Substitutions in a minibinder against a cyclic nucleotide-binding domain-containing protein

The starting design is a 73-residue minibinder with three helices and a short tail, set against a cyclic nucleotide-binding domain-containing protein from Betaproteobacteria. All structures and changes in binding described here are computed predictions, not measurements.

Starting design: MTAEEIKEKAREILENDGDREALYSLLLELAEKVYEESQYSSDYDEDTRLLITVIYKKVDNLVKRYNNNERAY

Target: MSGFVKVQFKAGERLFSAGDPADRLYVIEEGSVQLLDGKTGQPFATLVQGESFGEQAVLAHGVRGATAVAQGEVRCIEITGTGLRQLLASQPPIVNSLFEALQLQLHMHNVLRQRA

Predicted complex (target, then binder):
């Protein structure tokens, strides 16, 4: 989709900080991104090529729960919330069902892990 | 198993709160099948293939995080 924008970040650069309004998500094309917990500041994930982040807060119309930091030079595809919703609306049902199932299970996974 | 059968099974398992391991396994199976189809089929455009790849990578990560009792994102 021509609406997807390629962006680049330098080592140590923040793609977003915890508490920021969530209006877009990222897909990593090259490099890696570290996610830091918004409350503790502790790293909890390192994401690499092909992985995405930031979509849950965008779909929930919320704020970032984590800070995203480039660990070296990082190139991403940036997708706005509007762009993601438009893409999902045009998908075959099986793709939409997979995406919905993934979002539900990600949410449940993190909620249940915190309660344990 | 057809794509429609896989979708129906996923719906049944998602409605069953008590079987998380089966949900993780089924989600991975579905994502792998759709991903494989996207490699051969001309029915998907490039944006759809990107979305399918994102889904597959997220599912793979989720399963790994579940197995390690780690936060998923």
């Amino acid at each position: 989709m021509s609406g997807f924008v390629k962006v680049q970040f330098k080592a140590g650069e923040r793609l977003f900080s915890a508490g920021d309004p969530a209006d877009r998500l990222y897909v990593i094309e090259e490099g890696s991104v570290q996610l830091l917990d918004g409350k503790t500041g502790q790293p909890f994930a390192t994401l690499v090529q092909g992985e995405s982040f930031g979509e849950q807060a965008v779909l929930a119309h919320g704020v970032r729960g984590a800070t995203a930091v480039a660990q070296g030079e990082v190139r991403c595809i940036e997708i706005t919330g509007t762009g993601l919703r438009q893409l999902l609306a045009s998908q075959p049902p099986i793709v939409n069902s997979l995406f919905e199932a993934l979002q539900l299970q990600l949410h449940m996974h993190n909620v249940l892990r915190q309660r344990a | 198993m057809t794509a429609e059968e896989i979708k129906e099974k996923a719906r049944e398992i998602l409605e069953n709160d008590g079987d998380r391991e089966a949900l993780y396994s089924l989600l991975l199976e579905l994502a792998e099948k759709v991903y494989e189809e996207s490699q051969y089929s001309s029915d998907y455009d490039e944006d759809t293939r990107l979305l399918i790849t994102v889904i597959y990578k997220k599912v793979d990560n989720l399963v790994k995080r579940y197995n390690n009792n780690e936060r998923a994102y």

The binder's second and third helices lie along the target helix that carries Leu98, Leu102, Gln105 and His109. On the third helix, Leu50, Leu51, Val54 and Ile55 meet a largely hydrophobic surface, while Lys58 forms a salt bridge with target Glu55. The tail reaches the target's strands, where Arg71 pairs with target Asp37 and Tyr73 rests on target Leu35 and Phe44.

Each variant is compared with the parent sequence, meaning the best design so far. Residues belong to the binder unless marked as the target's.

Q: What does p.Asp47Thr/p.Leu62Ile/p.Ala72Leu do?

A: Predicted affinity falls, and the parent sequence stays. In the parent, Asp47 hydrogen-bonds to the backbone of target Met1, Leu62 lies against target Gln105, Leu106 and His109, and Ala72 also touches that histidine. The variant cannot be placed reliably, so its contacts and the substitution responsible are unknown.

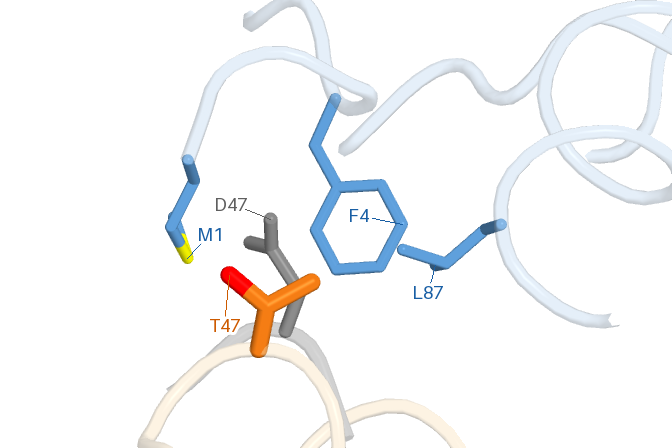
The p.Asp47Thr site, with the old side chain gray, the new one orange, and target Met1, Phe4 and Leu87 blue. Throughout, dashed lines are the polar contacts of just the one model drawn; the description keeps to bonds found in a majority of the models.

Q: How does p.Leu30Ile/p.Lys58Gln/p.Glu70Asp fare?

A: It ranks lower and is dropped. No dependable structure emerges, but neutral glutamine cannot reproduce the salt bridge from Lys58 to target Glu55. That is only one possible cause, since Leu30, against target Leu98, and Glu70, hydrogen-bonded through its backbone to target His109, change too.

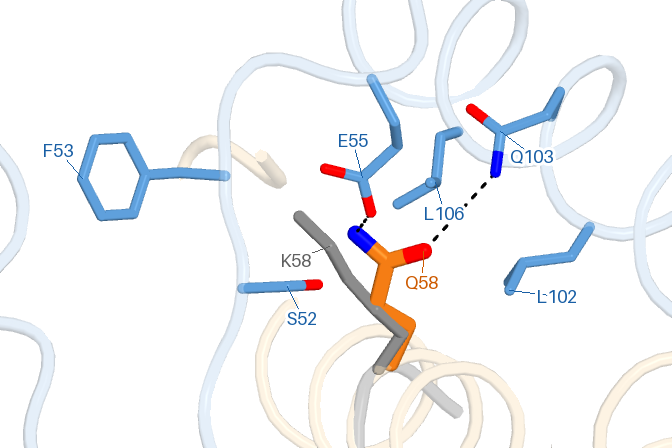
p.Lys58Gln beside target Ser52, Glu55 and Leu102.

Q: What follows from p.Tyr44Trp/p.Ile55Pro/p.Leu62Val?

A: The modelled interaction gets far weaker, and the variant is discarded. Ile55 normally meets target Phe99 from the middle of the third helix. Proline lacks the backbone NH that a helix needs and may distort it. With no trustworthy model, a shorter side chain at 62 and a bulkier ring at loop position 44 remain suspects as well.

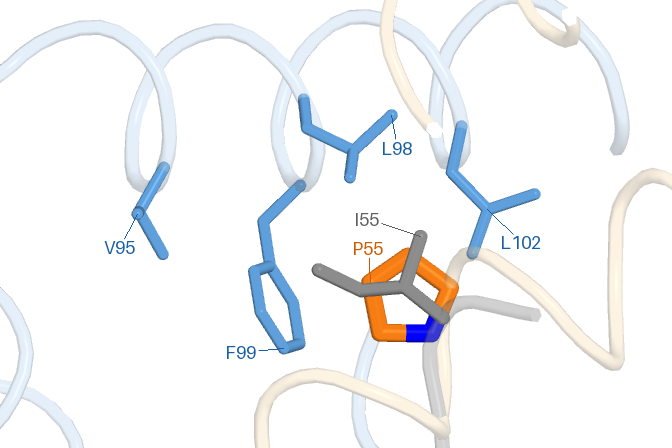
p.Ile55Pro among target Val95, Leu98, Phe99 and Leu102.

Q: What happens with p.Leu23Phe?

A: Predicted affinity rises, and Phe23 joins the parent sequence. Both side chains contact target Gln105 from the second helix, though the ring may offer it a broader surface. The first helix also engages, with Ala3 reaching target Pro93 and Ser97 and Ile6 touching that serine, while Asp47 leaves target Met1.

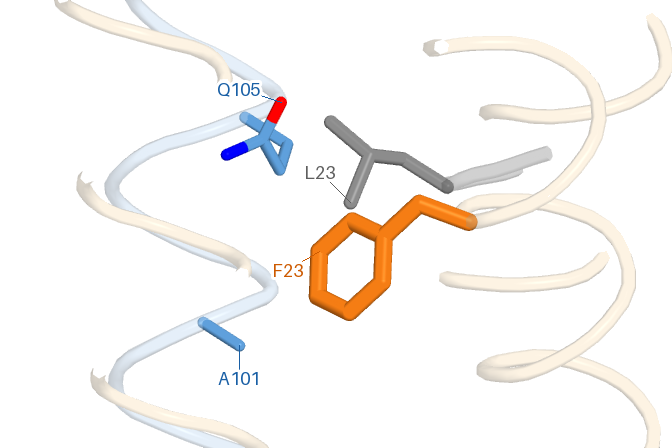
p.Leu23Phe next to target Ala101 and Gln105.

Q: How does p.Ala3Pro/p.Lys57Leu/p.Glu70Val compare?

A: It is predicted to destabilize the complex and is not kept. Pro3 preserves alanine's contacts and adds target Ile94. Leu57, however, cannot make lysine's hydrogen bond to the backbone of target Gln49, and position 70 loses its backbone bond to target His109. The salt bridge from Arg11 to target Glu100 also disappears, so lost polar contacts may be the cost.

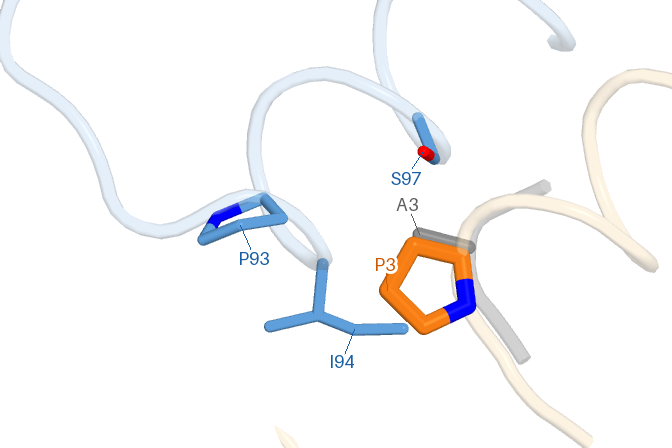
p.Ala3Pro with target Pro93, Ile94 and Ser97.

Q: What is the effect of p.Glu4Asn?

A: Predicted affinity is about the same, so Glu4 remains. This first-helix glutamate has no lasting target contact, and asparagine only grazes target Ser97, suggesting that the charge matters little here.

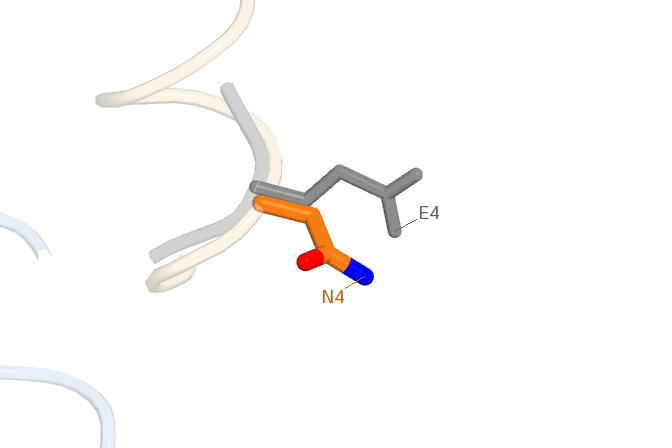
p.Glu4Asn, with no target residue close enough to draw.

Q: What does p.Ala3Ser/p.Phe23Ile do?

A: Predicted affinity is lower, and neither substitution is retained. Ser3 gives up alanine's contacts with target Pro93 and Ser97. Ile23 still meets target Gln105, but Ile6 and Ala10 lose their target contacts. The first helix seems to loosen, and either substitution could be behind that.

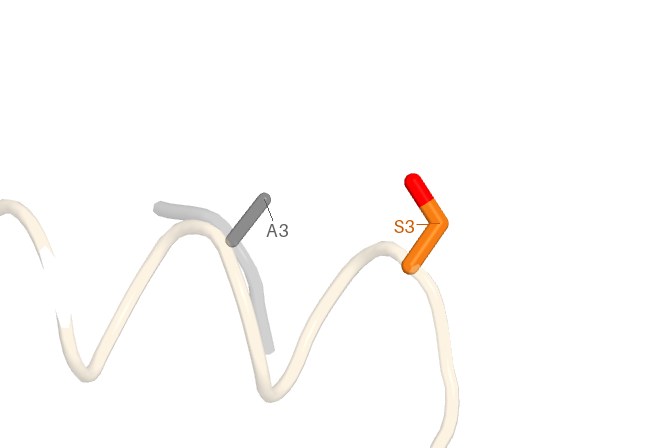
p.Ala3Ser, with the old binder overlaid on the new pose and no target residue near enough to show.

Q: How does p.Leu62Phe fare?

A: The modelled interaction gets weaker, so Leu62 stays. The ring still touches target Gln105 and His109 but misses target Leu106. Although Asp17 gains a salt bridge to target Arg115, Arg20 comes close to that same positive charge, and Ala3 and Ile6 lose contacts. Phenylalanine may be too bulky to sit as leucine does.

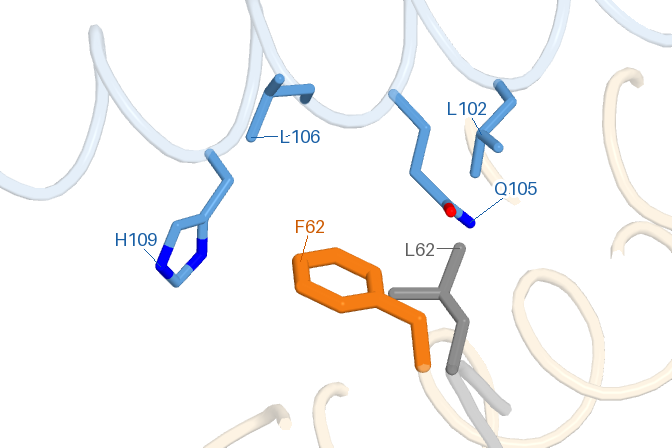
p.Leu62Phe amid target Leu102, Gln105, Leu106 and His109.

Q: What happens with p.Tyr44Arg?

A: The ranking hardly moves, and the parent sequence stands. Tyr44 only brushes target Pro92, and arginine finds no regular partner. Elsewhere, Asp47 gains contact with target Leu87, while Leu51 and Ile52 lose target Val95.

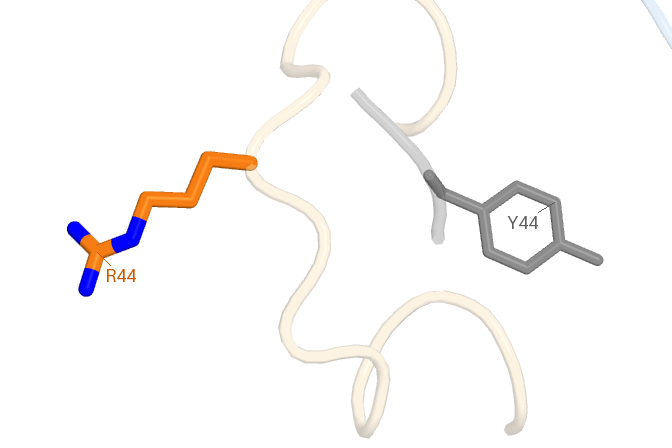
p.Tyr44Arg, with the old binder superimposed on the new pose and no target residue within drawing range.

Q: What follows from p.Ala10Tyr/p.Tyr66Ser/p.Tyr73Lys?

A: Predicted affinity falls sharply, and the set is rejected. Ala10 sits against target Ala101, where tyrosine may not fit. Lys73 removes a ring that contacts target Leu35, Phe44, Ala45 and Leu47 and hydrogen-bonds to target Glu51. Tyr66 only skims target His109. Crowding and a loosened tail are both plausible, but the variant yields no reliable structure to check.

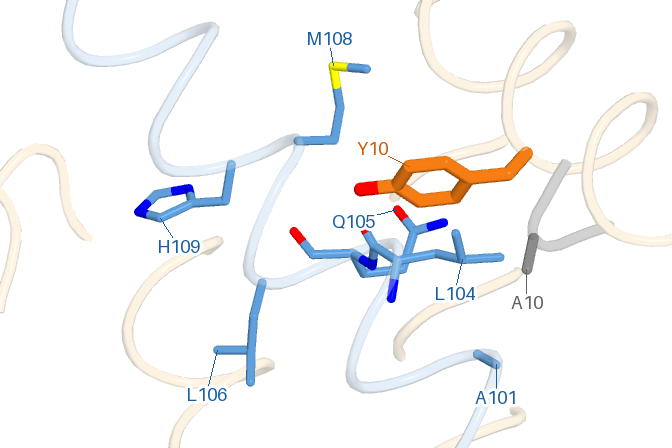
p.Ala10Tyr, with the variant overlaid on the earlier pose near target Ala101, Leu104, Gln105 and Met108.

Q: How does p.Leu51Met/p.Leu62Ile compare?

A: This pair ranks lower and is set aside. Met51 keeps target Phe99 and Leu87 but trades target Leu88, Gln91 and Val95 for target Phe4 and Leu84. Ile62, branched closer to the backbone, keeps only target Gln105, losing target Leu106 and His109. All these side chains are hydrophobic, so shape probably matters at one or both sites.

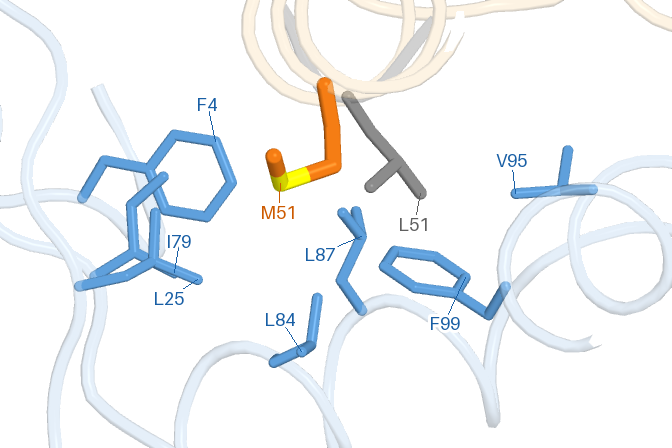
p.Leu51Met surrounded by target Phe4, Leu84, Leu87, Val95 and Phe99.

Q: What is the effect of p.Glu15Asp?

A: It is predicted to stabilize the complex and is carried forward. Neither acid contacts the target consistently, so nothing at this position explains the result. Along the same helix, Lys7 gains a hydrogen bond to target Ser97, Arg11 meets target Leu104 and Leu14 meets target His107, while Ala3 and Ile6 loosen.

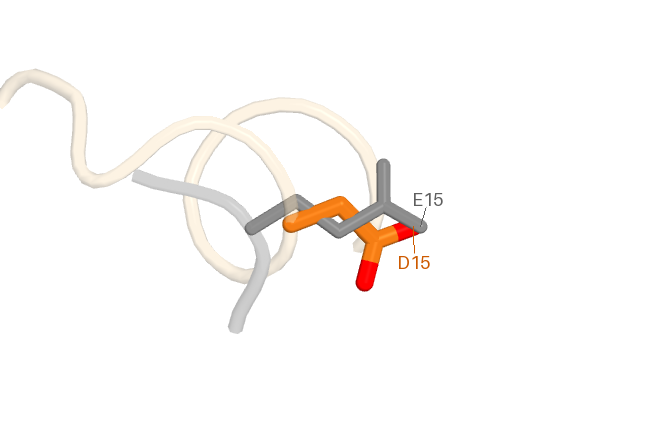
p.Glu15Asp, with no target residue near enough to appear.

Q: What does p.Glu70Val do alone?

A: Predicted affinity falls, leaving the parent sequence unchanged. Val70 makes a backbone hydrogen bond to target His109, which Glu70 only grazes in this parent. However, Tyr24 loses its bond to that histidine, and Tyr73 leaves target Leu35 and Phe44. Those losses may outweigh the local gain.

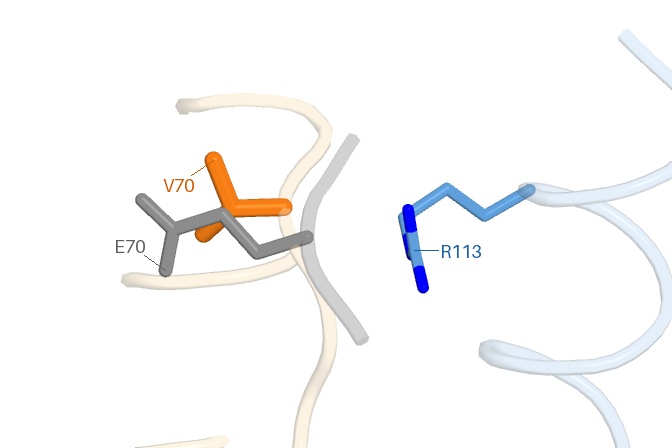
p.Glu70Val near target Arg113.

Q: How does p.Ala3Pro fare alone?

A: The modelled interaction is essentially unchanged, so Ala3 stays. Proline rests on target Ile94, which alanine merely brushes. It is probably tolerated because a helix's first turn does not need its backbone NH for helical hydrogen bonds.

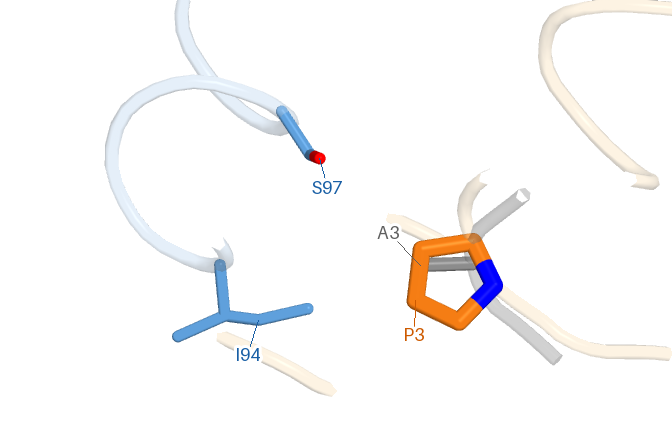
p.Ala3Pro beside target Ile94 and Ser97.

Q: What happens with p.Lys7Leu/p.Leu50Phe/p.Arg65Ser?

A: Predicted affinity is higher, and all three enter the parent sequence. Leu7 gives up lysine's hydrogen bond to target Ser97 and salt bridge to target Glu100, but lies against both and adds target Ala101. Phe50 exchanges target Phe4 for target Val27 and Ile77, hydrophobic strand residues that should suit a ring. Ser65 lightly touches target His109, whereas Arg65 has no steady partner in the parent. Their contributions cannot be separated.

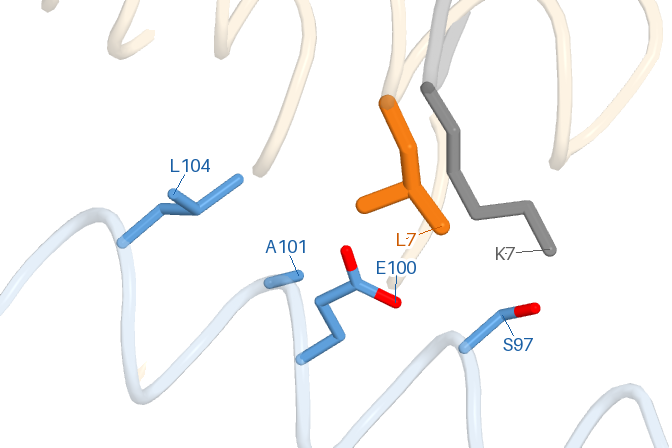
p.Lys7Leu facing target Ser97, Glu100, Ala101 and Leu104.

Q: What follows from p.Tyr44Phe/p.Glu70Val?

A: The modelled interaction gets stronger, and both are kept. Binder Phe44 retains tyrosine's contacts with target Pro92 and Val95 and adds target Ile94, while the Asp45 backbone gains a hydrogen bond to target Gln91. Losing the hydroxyl may suit this nonpolar patch. Val70 makes only glancing contacts and ranks lower alone in an earlier parent, but neither substitution is isolated in this one.

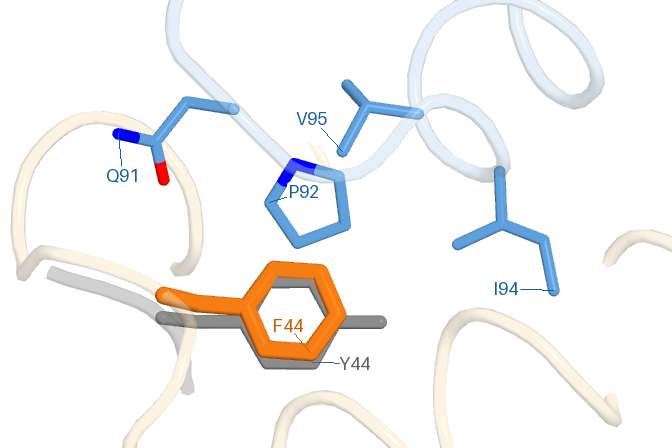
p.Tyr44Phe with target Gln91, Pro92, Ile94 and Val95.

Q: How does p.Ala10Ser/p.Asp47Gly/p.Asn69Gly compare?

A: It ranks higher and becomes the parent sequence. Direct contacts explain little: positions 10 and 69 still only skim target Leu104 and Arg113, respectively, and Gly47 has less contact than aspartate with target Phe4. Tyr73 newly reaches target Phe16 and Gly65. A flexible Gly69 might help the tail settle, though no variant tests it alone.

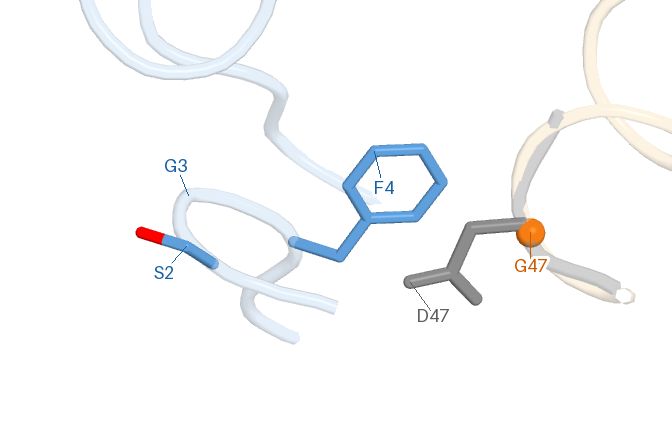
p.Asp47Gly near target Ser2, Gly3 and Phe4.

Q: What does p.Tyr24Leu/p.Ser65Asn/p.Val70Thr do?

A: It is predicted to destabilize the complex and is not adopted. Leu24 keeps contact with target Gln105 and Met108 but lacks tyrosine's hydrogen bonds to the side chain and backbone of target His109. Asn65 loses serine's bond to that histidine, and Thr70 loses valine's faint contact with it. Together, these losses around one target residue offer a likely explanation.

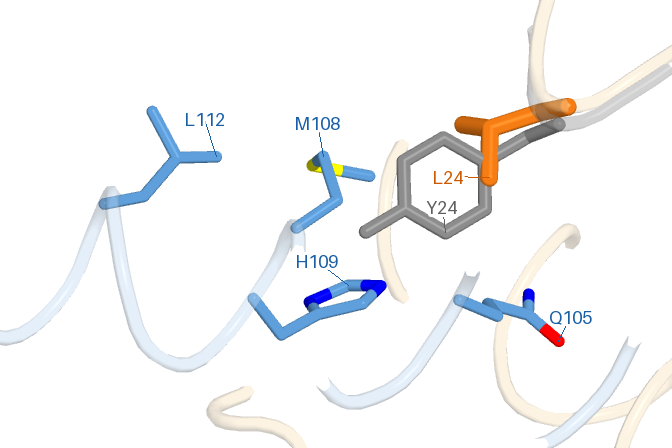
p.Tyr24Leu beside target Gln105, Met108, His109 and Leu112.

The best design overall carries p.Lys7Leu/p.Ala10Ser/p.Glu15Asp/p.Leu23Phe/p.Tyr44Phe/p.Asp47Gly/p.Leu50Phe/p.Arg65Ser/p.Asn69Gly/p.Glu70Val. It ranks far higher than the starting design, and its interface is predicted with confidence.

Final design: MTAEEILEKSREILDNDGDREAFYSLLLELAEKVYEESQYSSDFDEGTRFLITVIYKKVDNLVKSYNNGVRAY

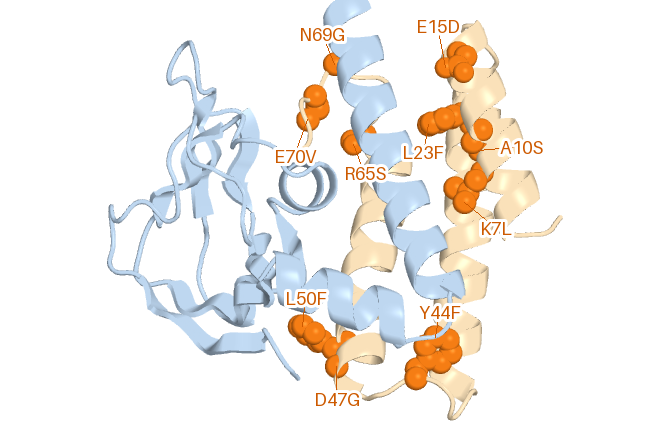
The whole final complex, with the target pale blue, the binder pale orange and side chains that differ from the start as orange spheres.

The predictions favor a binder that covers the target's helix and neighboring strands with well-fitted hydrophobic side chains. Leu51 and Ile55 meet target Phe99, and Leu62 sits among target Gln105, Leu106 and His109. Phenylalanine is favored over leucine at 23, and appears in higher-ranking combinations at 44 and 50.

Polar groups complete the modelled interface. Lys58 pairs with target Glu55, Arg11 with target Glu100, Asp17 with target Arg115, and Arg71 with target Asp37. Tyr24 and Ser65 hydrogen-bond to target His109, while the Tyr73 ring rests among target Phe16, Leu35 and Phe44.

The predictions argue against replacing Leu62, since every variant that does so ranks lower. With less certainty, because the substitutions come in groups, they also disfavor proline in the middle of the third helix, a bulky residue at 10, loss of the positive charge at 58, and removal of the tyrosines at 24 and 73.